# Side-chain substitutions in a nanobody against a Marinomonas LysR regulator

A helical glutamate is the most distinctive residue of this site, offering a binder hydrogen bonds, a negative charge and a surface for packing. It belongs to the target, a LysR family transcriptional regulator from an unclassified Marinomonas; the sequence used may be one domain of it. All structures and binding effects described here are computed, and none is measured.

Target sequence: MQLDDILKLDIKLLVAFATIMEEGSVSRAAEKLGVTQPALSKSLQRLRELFKDSLFTRQAYGLTPTARASELHDLIQPILSSLSELMSSKYLGFKKPRSPL

Starting nanobody: QVQLQESGGGLVQAGGSLRLSCAASGHTSSIGATGWFRQAPGKEREFVGAISYTGRTISYADSVKDRFTISRDNAKNTVYLEMNNLKPEDTAVYYCAAILLLSEFSRDEGSYNYWGQGTQVTVSS

The two are predicted to dock like this:
């Protein structure tokens, strides 16, 4: 893995991905993240380009993750868990950890 | 959906030891932390301890911190509660519960999104 590949990674995209996985809906994920649905749809398109996969397919009651999306979520879980710990009051210069992104 | 299943409860003599397991299935990649709670008859459910998915953040209730140990095996999607030097006041139904990946680590039961069915621990004097 080269440094240039890691520098393409955007933490906001990883958070968007994980939120869509949890909510099963772009509109609910957008509400939770405090962004517009069109903005989150653009993030999903960037994720699709980055990972070369549709990530979610539309179903009657929301989105179903692809097999690739489920594999990526497994890889991303420890990354986001570690980032949450990094952003805790234990390591920051203020006393309160931030809420989920 | 995440499903949690406790096991390892039972009857043990005071001073004894017991290990509880909390096995997770379903969308386990959504778990950010796992906690243990307990409820004795006629009492409110109380926090016992919790561990983050990475294992680097661990918290215990004061009443158990020198006797209980929480650990996790992420390859098995399982969290353990090892209880040593058990006392009659540890008698309760023990529940495991999980916080979502992007939520804050918490000792408050209201922050836990998924719950197991509970396993009975009885400590005889």

Numbering is sequential along each chain and follows no antibody scheme. The glutamate is target Glu85, initially met by Ser52, Thr54 and Arg56 of the binder's CDR2 loop. The CDR1 backbone hydrogen-bonds to target Gln77, while Leu101 and Leu102 of CDR3 lie against target Leu80. Each design is made from the running best, at first the starting nanobody.

## Ile31→Val

The CDR1 substitution Ile31→Val is predicted to impair binding severely. Ile31 hydrogen-bonds through its backbone to target Gln77, whereas the valine variant cannot be placed on the target with confidence. Valine has the same backbone and only one carbon fewer, so that contact does not explain the loss. Ile31 stays.

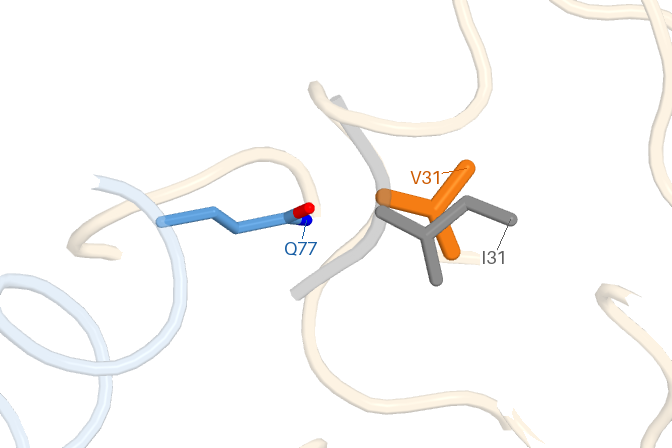
Ile31→Val beside target Gln77, with the old side chain gray, the new one orange and the target blue. Throughout, dashed lines are the polar contacts of just the one model drawn; only those that persist from model to model count as bonds in the text.

## Tyr53→Phe, Leu100→Arg and Arg107→Thr

With Tyr53→Phe in CDR2 and Leu100→Arg and Arg107→Thr in CDR3, computed binding goes up. Leu100 only grazes target Glu22 and Lys32, but arginine forms a salt bridge with target Glu23, despite lying near the like charge of Lys32. Phe53 keeps the tyrosine's packing against target Gln77, Pro78 and Ser81, and position 107 has no persistent contact in either form. Binder Ser29 loses its packing on target Asp74.

The salt bridge is a plausible source of the gain, although no design isolates it. All three substitutions enter the running best.

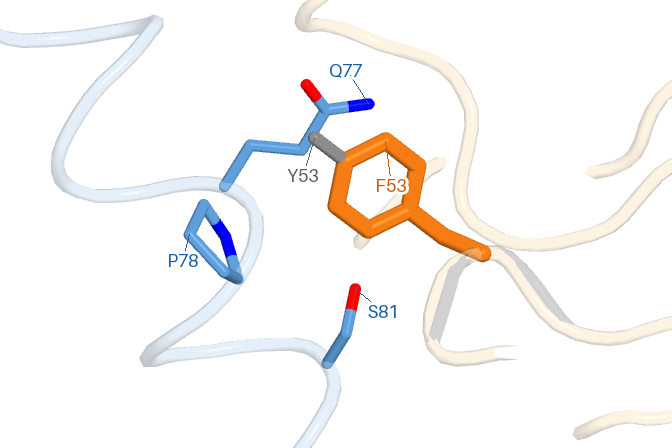
Tyr53→Phe with target Gln77, Pro78 and Ser81.

## Thr54→Pro, Arg56→Asp and Leu101→Asp

Combining Thr54→Pro, Arg56→Asp and Leu101→Asp is predicted to be very harmful. In the running best, Thr54 hydrogen-bonds to target Glu85, Arg56 forms a salt bridge with it, and Leu101 rests on target Gln77, Leu80 and Ser81. The variant has no reliable binding geometry and is discarded. Proline removes a hydroxyl, Asp56 would face a like charge, and Asp101 would put a carboxylate against a leucine; any of these could contribute.

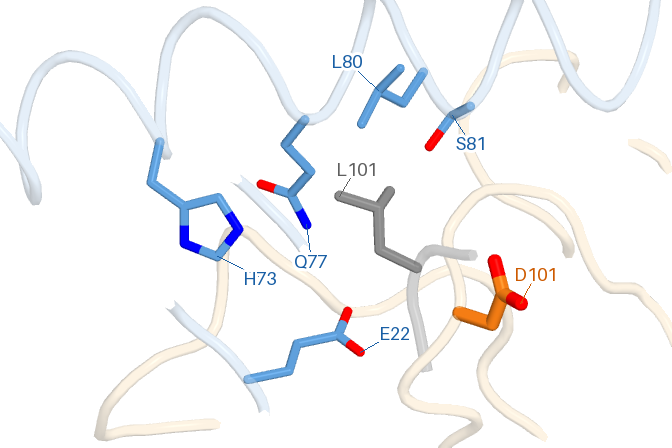
Leu101→Asp laid onto the earlier design's pose, near target Gln77, Leu80 and Ser81.

## Ser30→Gly and Leu102→Met

Computed binding falls sharply with Ser30→Gly and Leu102→Met, and neither is kept. Ser30 in CDR1 only brushes target Glu22, His73 and Gln77, while Leu102 packs against target Ala18 and Leu80. No dependable complex emerges for the pair. Glycine may loosen CDR1, or methionine may fit the nonpolar patch differently, but this design cannot separate the two.

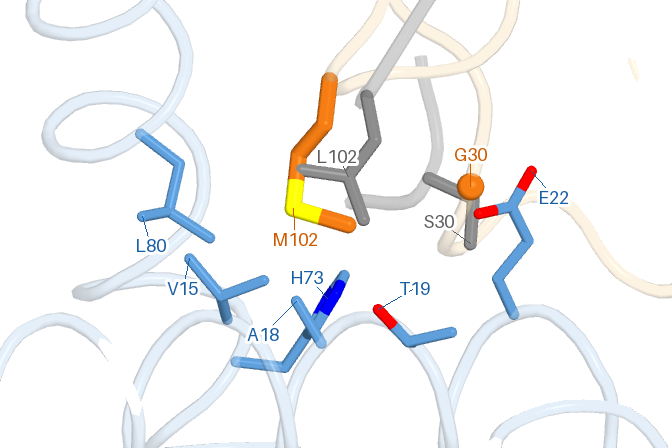
Leu102→Met and Ser30→Gly with target residues including Ala18, Glu22, His73 and Leu80.

## Thr54→Tyr

On its own, Thr54→Tyr is predicted to impair binding greatly. The small CDR2 threonine fits against target Ser81 and Glu85 and hydrogen-bonds to the latter. With tyrosine the binder's placement becomes uncertain, perhaps because the ring needs more room and carries its hydroxyl too far out. Thr54 is retained.

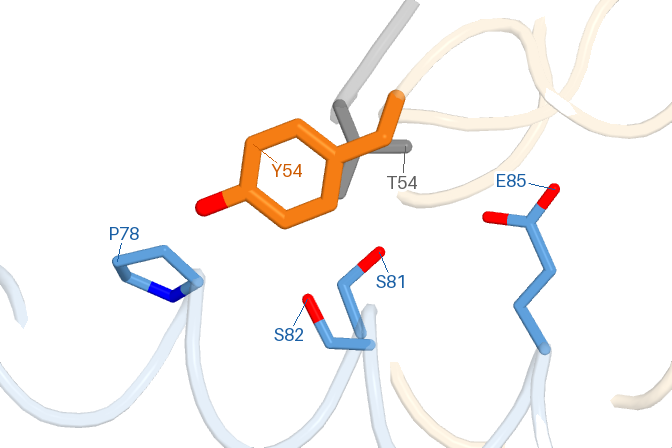
Thr54→Tyr with target Pro78, Ser81, Ser82 and Glu85.

## Thr57→Leu

Thr57→Leu is predicted to be harmless, leaving computed binding about the same. The threonine, in CDR2, scarcely reaches target Glu85, whereas the longer leucine packs against it. The added contact brings no clear benefit here, and the running best is unchanged.

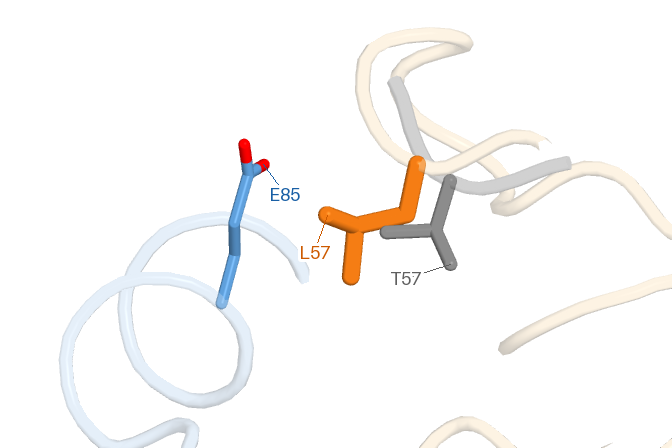
Thr57→Leu beside target Glu85.

## Leu102→Met

Made alone, Leu102→Met sends computed binding steeply down. Leucine's packing on target Ala18 and Leu80 gives way to a complex too uncertain to interpret. Methionine is therefore sufficient for a large loss in this background, without Ser30→Gly. Its flexible chain may hold the patch less firmly than branched leucine, which remains in the running best.

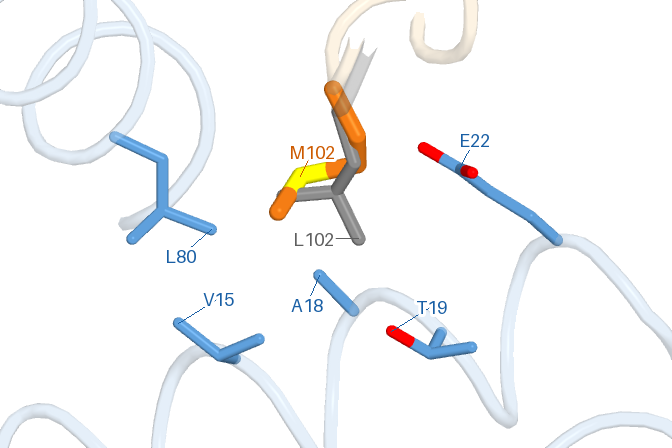
Leu102→Met with target Val15, Ala18, Thr19, Glu22 and Leu80.

## Gly32→Arg and Leu102→Met

Together, Gly32→Arg and Leu102→Met are predicted to improve binding, and this design becomes the running best. Gly32 in CDR1 has no lasting contact, but arginine reaches target Ser84 and hydrogen-bonds to it. Met102 keeps the leucine's contacts with target Ala18 and Leu80, extends to Val15 and Glu22, and makes a backbone hydrogen bond to Glu22.

The surrounding interface shifts as well. Binder Ser29 gains a hydrogen bond to target His73 and packing on Asp74, and binder Arg100 settles against target Glu22. Binder Phe53 and Leu101 lose their packing on target Ser81, and Leu101 also leaves target Leu80.

Since methionine alone is predicted to be very harmful, Arg32 makes the difference, possibly by steadying an arrangement in which Met102 fits. Arg32 is not tested with Leu102.

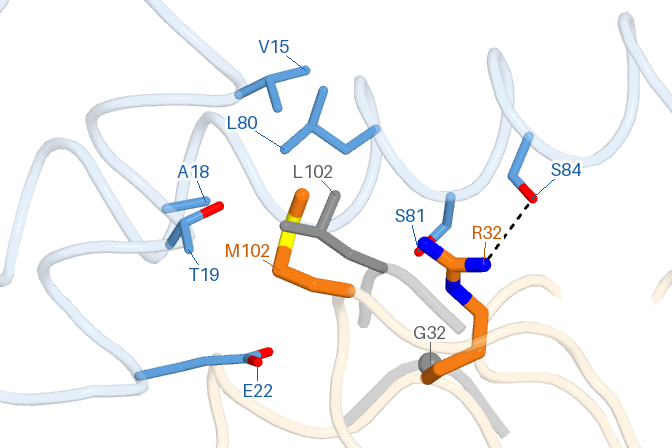
Leu102→Met and Gly32→Arg with target residues including Val15, Ala18, Glu22, Leu80 and Ser84.

## Arg32→Asn

Computed binding goes down with Arg32→Asn. The shorter amide hydrogen-bonds to target Ser81 in place of Ser84, and binder Leu101 shifts its packing from target His73 back to Leu80. A polar contact at this position thus survives, but it apparently cannot replace the reach or charge of arginine, which is kept.

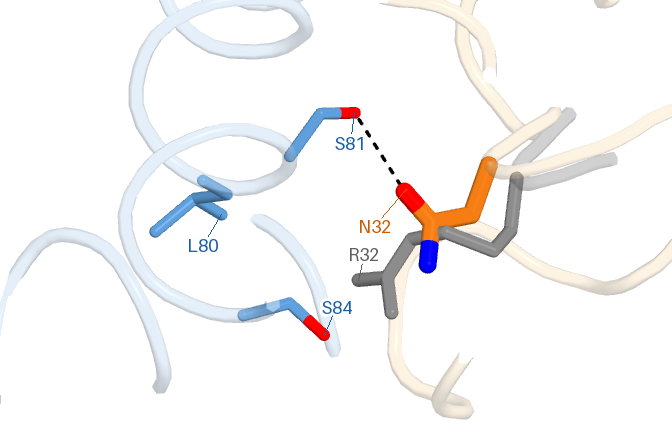
Arg32→Asn with target Leu80, Ser81 and Ser84.

## Thr28→Tyr, Ser52→Lys and Arg56→His

The design carrying Thr28→Tyr, Ser52→Lys and Arg56→His shows a large drop in computed binding and is set aside. Beforehand, the backbone of binder Thr28 bonds to target Gln77, Ser52 bonds to target Glu85, and Arg56 engages target Ser82 and Glu85. The variant finds no convincing position. Lysine complements glutamate in charge but may be too long for the serine's place, and the mostly neutral histidine probably forfeits the salt bridge. The tyrosine's share is unknown.

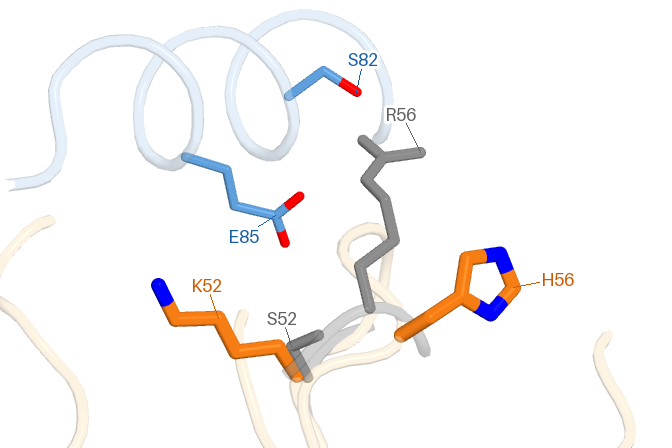
Arg56→His and Ser52→Lys laid onto the earlier design's pose, with target Ser82 and Glu85.

## Arg32→Ser

Arg32→Ser is predicted to be strongly harmful, so arginine stays. The side chain that bonds to target Ser84 is gone, and the binder no longer docks reliably. Alongside Met102, glycine and serine both fare very poorly, asparagine less poorly and arginine best, which suggests that reach to the target helix matters.

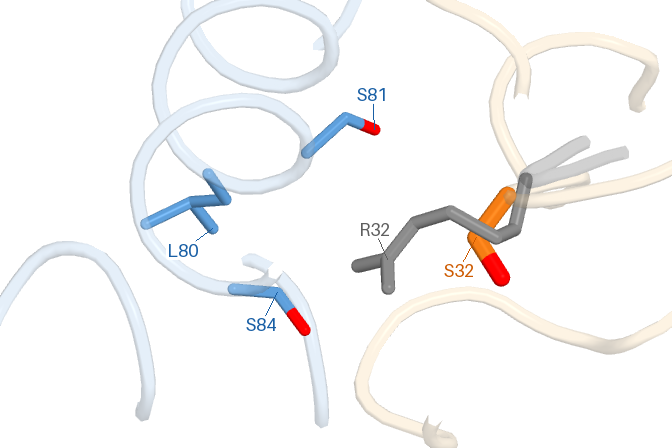
Arg32→Ser with target Leu80, Ser81 and Ser84.

## Met102→Gly

Met102→Gly lowers computed binding greatly and is not adopted. It deletes the CDR3 side chain that covers target Val15, Ala18, Glu22 and Leu80, leaving no trustworthy model of the complex. Glycine could still make the backbone bond to Glu22, so lost packing or added loop flexibility is the likelier cause.

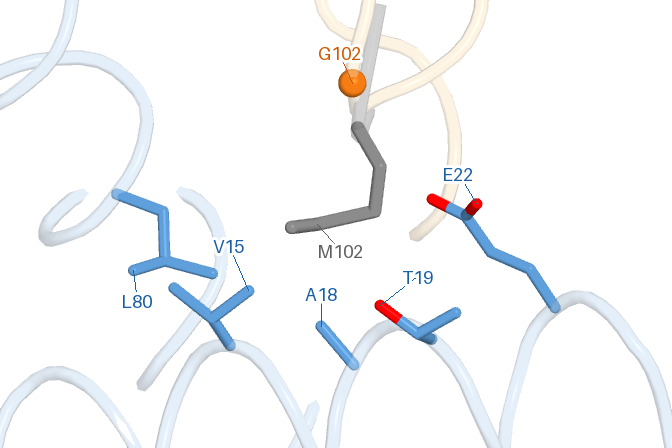
Met102→Gly with target Val15, Ala18, Thr19, Glu22 and Leu80.

## Arg32→Asn, Phe53→Leu and Arg100→Tyr

Arg32→Asn, Phe53→Leu and Arg100→Tyr are jointly predicted to impair binding severely. They remove the arginine that reaches target Ser84, the ring on target Gln77 and Pro78, and the charge paired with target Glu23. New contacts cannot be assigned with confidence. Asn32 alone gives a milder loss, so one or both of its companions probably add to the damage. The running best stands.

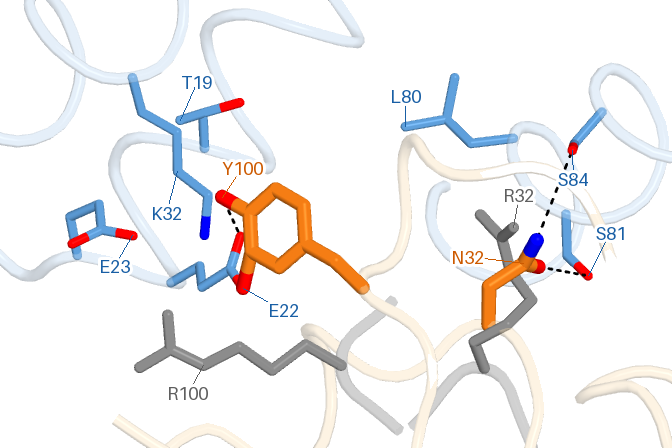
Arg100→Tyr and Arg32→Asn with target residues including Glu22, Glu23, Lys32, Ser81 and Ser84.

## Ser29→His, Ser30→Pro and Phe53→Tyr

With Ser29→His, Ser30→Pro and Phe53→Tyr, computed binding goes far down, and none is carried forward. Ser29 had hydrogen-bonded to target His73 and nestled against Asp74 and Gln77, with Ser30 at the margin and Phe53 on target Gln77 and Pro78. The variant's orientation is unresolved. Because Tyr53 is accommodated in the starting design, crowding by histidine or a backbone constrained by proline seems more likely, though neither is isolated.

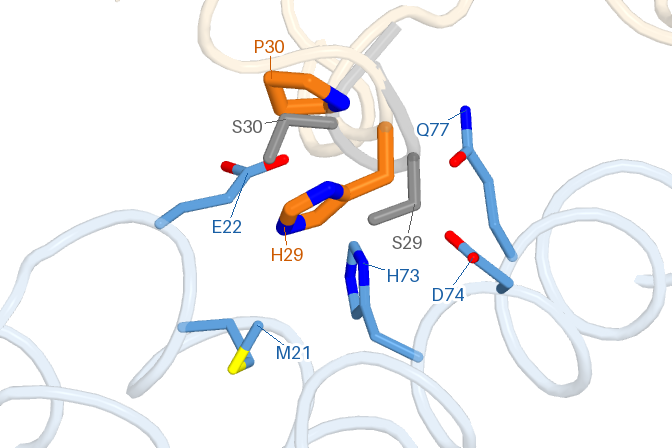
Ser29→His and Ser30→Pro with target Met21, Glu22, His73, Asp74 and Gln77.

## Met102→Ala

Met102→Ala is predicted to be very harmful, and methionine is retained. A methyl group is unlikely to span the target patch from Val15 and Ala18 to Leu80, and no well-defined complex results. Alanine lacks glycine's unusual flexibility yet also fares very poorly, which points to lost side-chain packing in both cases.

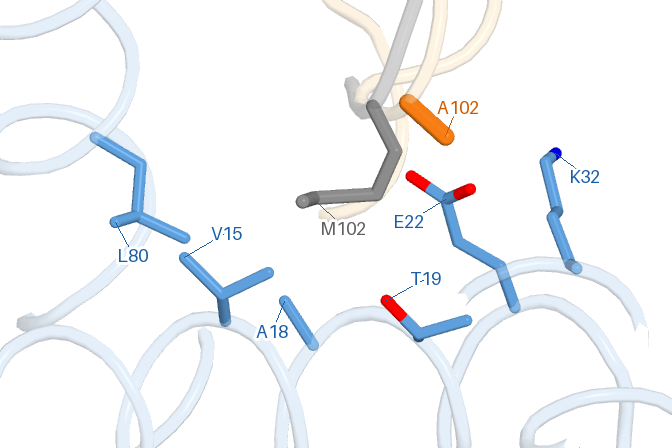
Met102→Ala with target residues including Val15, Ala18, Glu22 and Leu80.

## Thr28→Ser, Thr54→Leu and Leu101→Val

A large fall in computed binding follows Thr28→Ser, Thr54→Leu and Leu101→Val, leaving the running best as it is. The original residues hydrogen-bond to target Gln77, Glu85 and Glu22, respectively, and Leu101 also packs against target His73 and Gln77. The variant cannot be positioned reliably. The bonds from positions 28 and 101 use the backbone and could in principle survive, so the missing Thr54 hydroxyl and valine's shorter reach are reasonable but unproven causes.

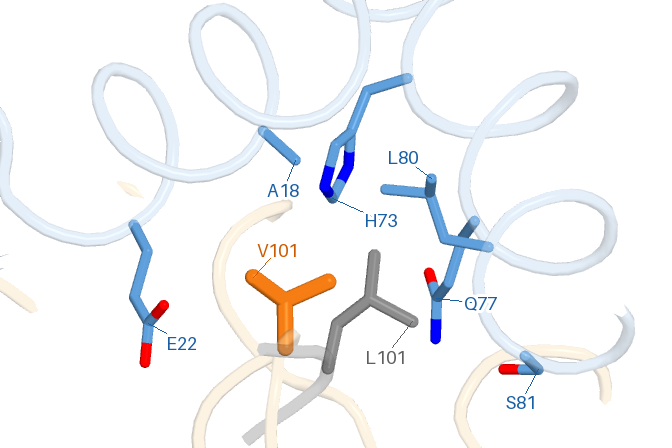
Leu101→Val with target residues including Glu22, His73, Gln77 and Leu80.

## Thr57→Leu alongside Arg32 and Met102

Repeated on the present running best, Thr57→Leu is predicted to be helpful and is kept. As before, a marginal contact with target Glu85 becomes packing, presumably against the glutamate's methylene groups. The contacts do not explain why the same substitution was neutral earlier; the interface adjustments accompanying Arg32 and Met102 may be responsible.

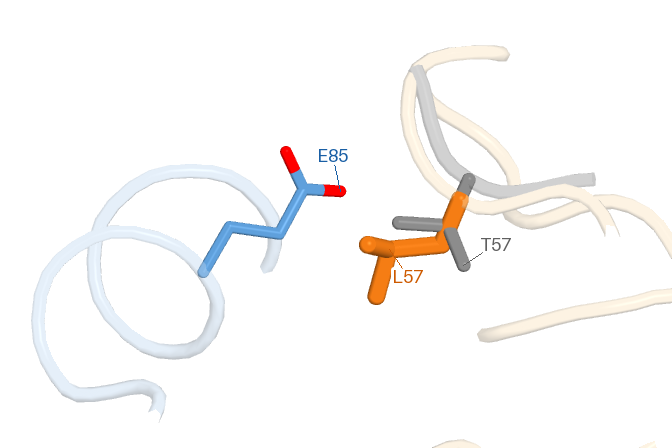
Thr57→Leu with target Glu85.

## The accumulated substitutions

The overall best design carries Gly32→Arg, Tyr53→Phe, Thr57→Leu, Leu100→Arg, Leu102→Met and Arg107→Thr. Its predicted binding is far better than that of the starting nanobody, and its interface is modelled with moderate confidence.

Final sequence: QVQLQESGGGLVQAGGSLRLSCAASGHTSSIRATGWFRQAPGKEREFVGAISFTGRLISYADSVKDRFTISRDNAKNTVYLEMNNLKPEDTAVYYCAAIRLMSEFSTDEGSYNYWGQGTQVTVSS

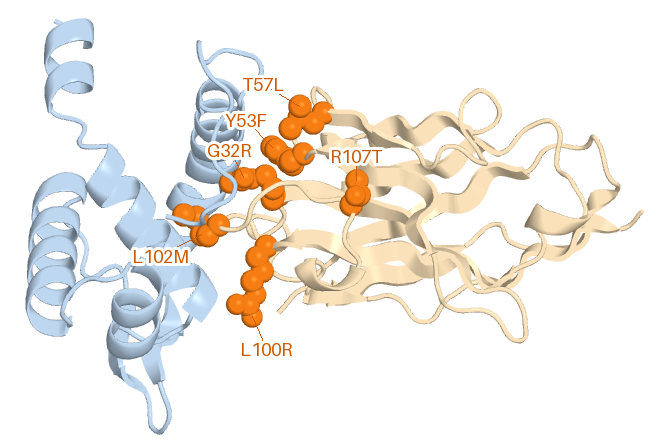
The whole final complex, with the target pale blue, the binder pale orange and side chains that differ from the start as orange spheres.

The predictions favor a binder that surrounds target Glu85 with small hydroxyl side chains at positions 52 and 54, arginine at 56 and, in the final background, leucine at 57. Around target Gln77, they favor preserving Ser29, Ile31 and the CDR1 backbone bonds, with an aromatic ring at 53 against target Pro78. In CDR3, the preferred arrangement has arginine at 100 facing target Glu23, leucine at 101, and methionine at 102 across the nonpolar patch, provided that arginine at 32 reaches target Ser84. Support is most direct for positions 31, 32, 54, 57 and 102, which are varied singly.

The predictions disfavor trimming Ile31 to valine, shortening Arg32 or Met102, placing a bulky ring at 54, and introducing Met102 without Arg32. Acidic residues at 56 and 101 also appear unsuitable, although they are tested only in combination.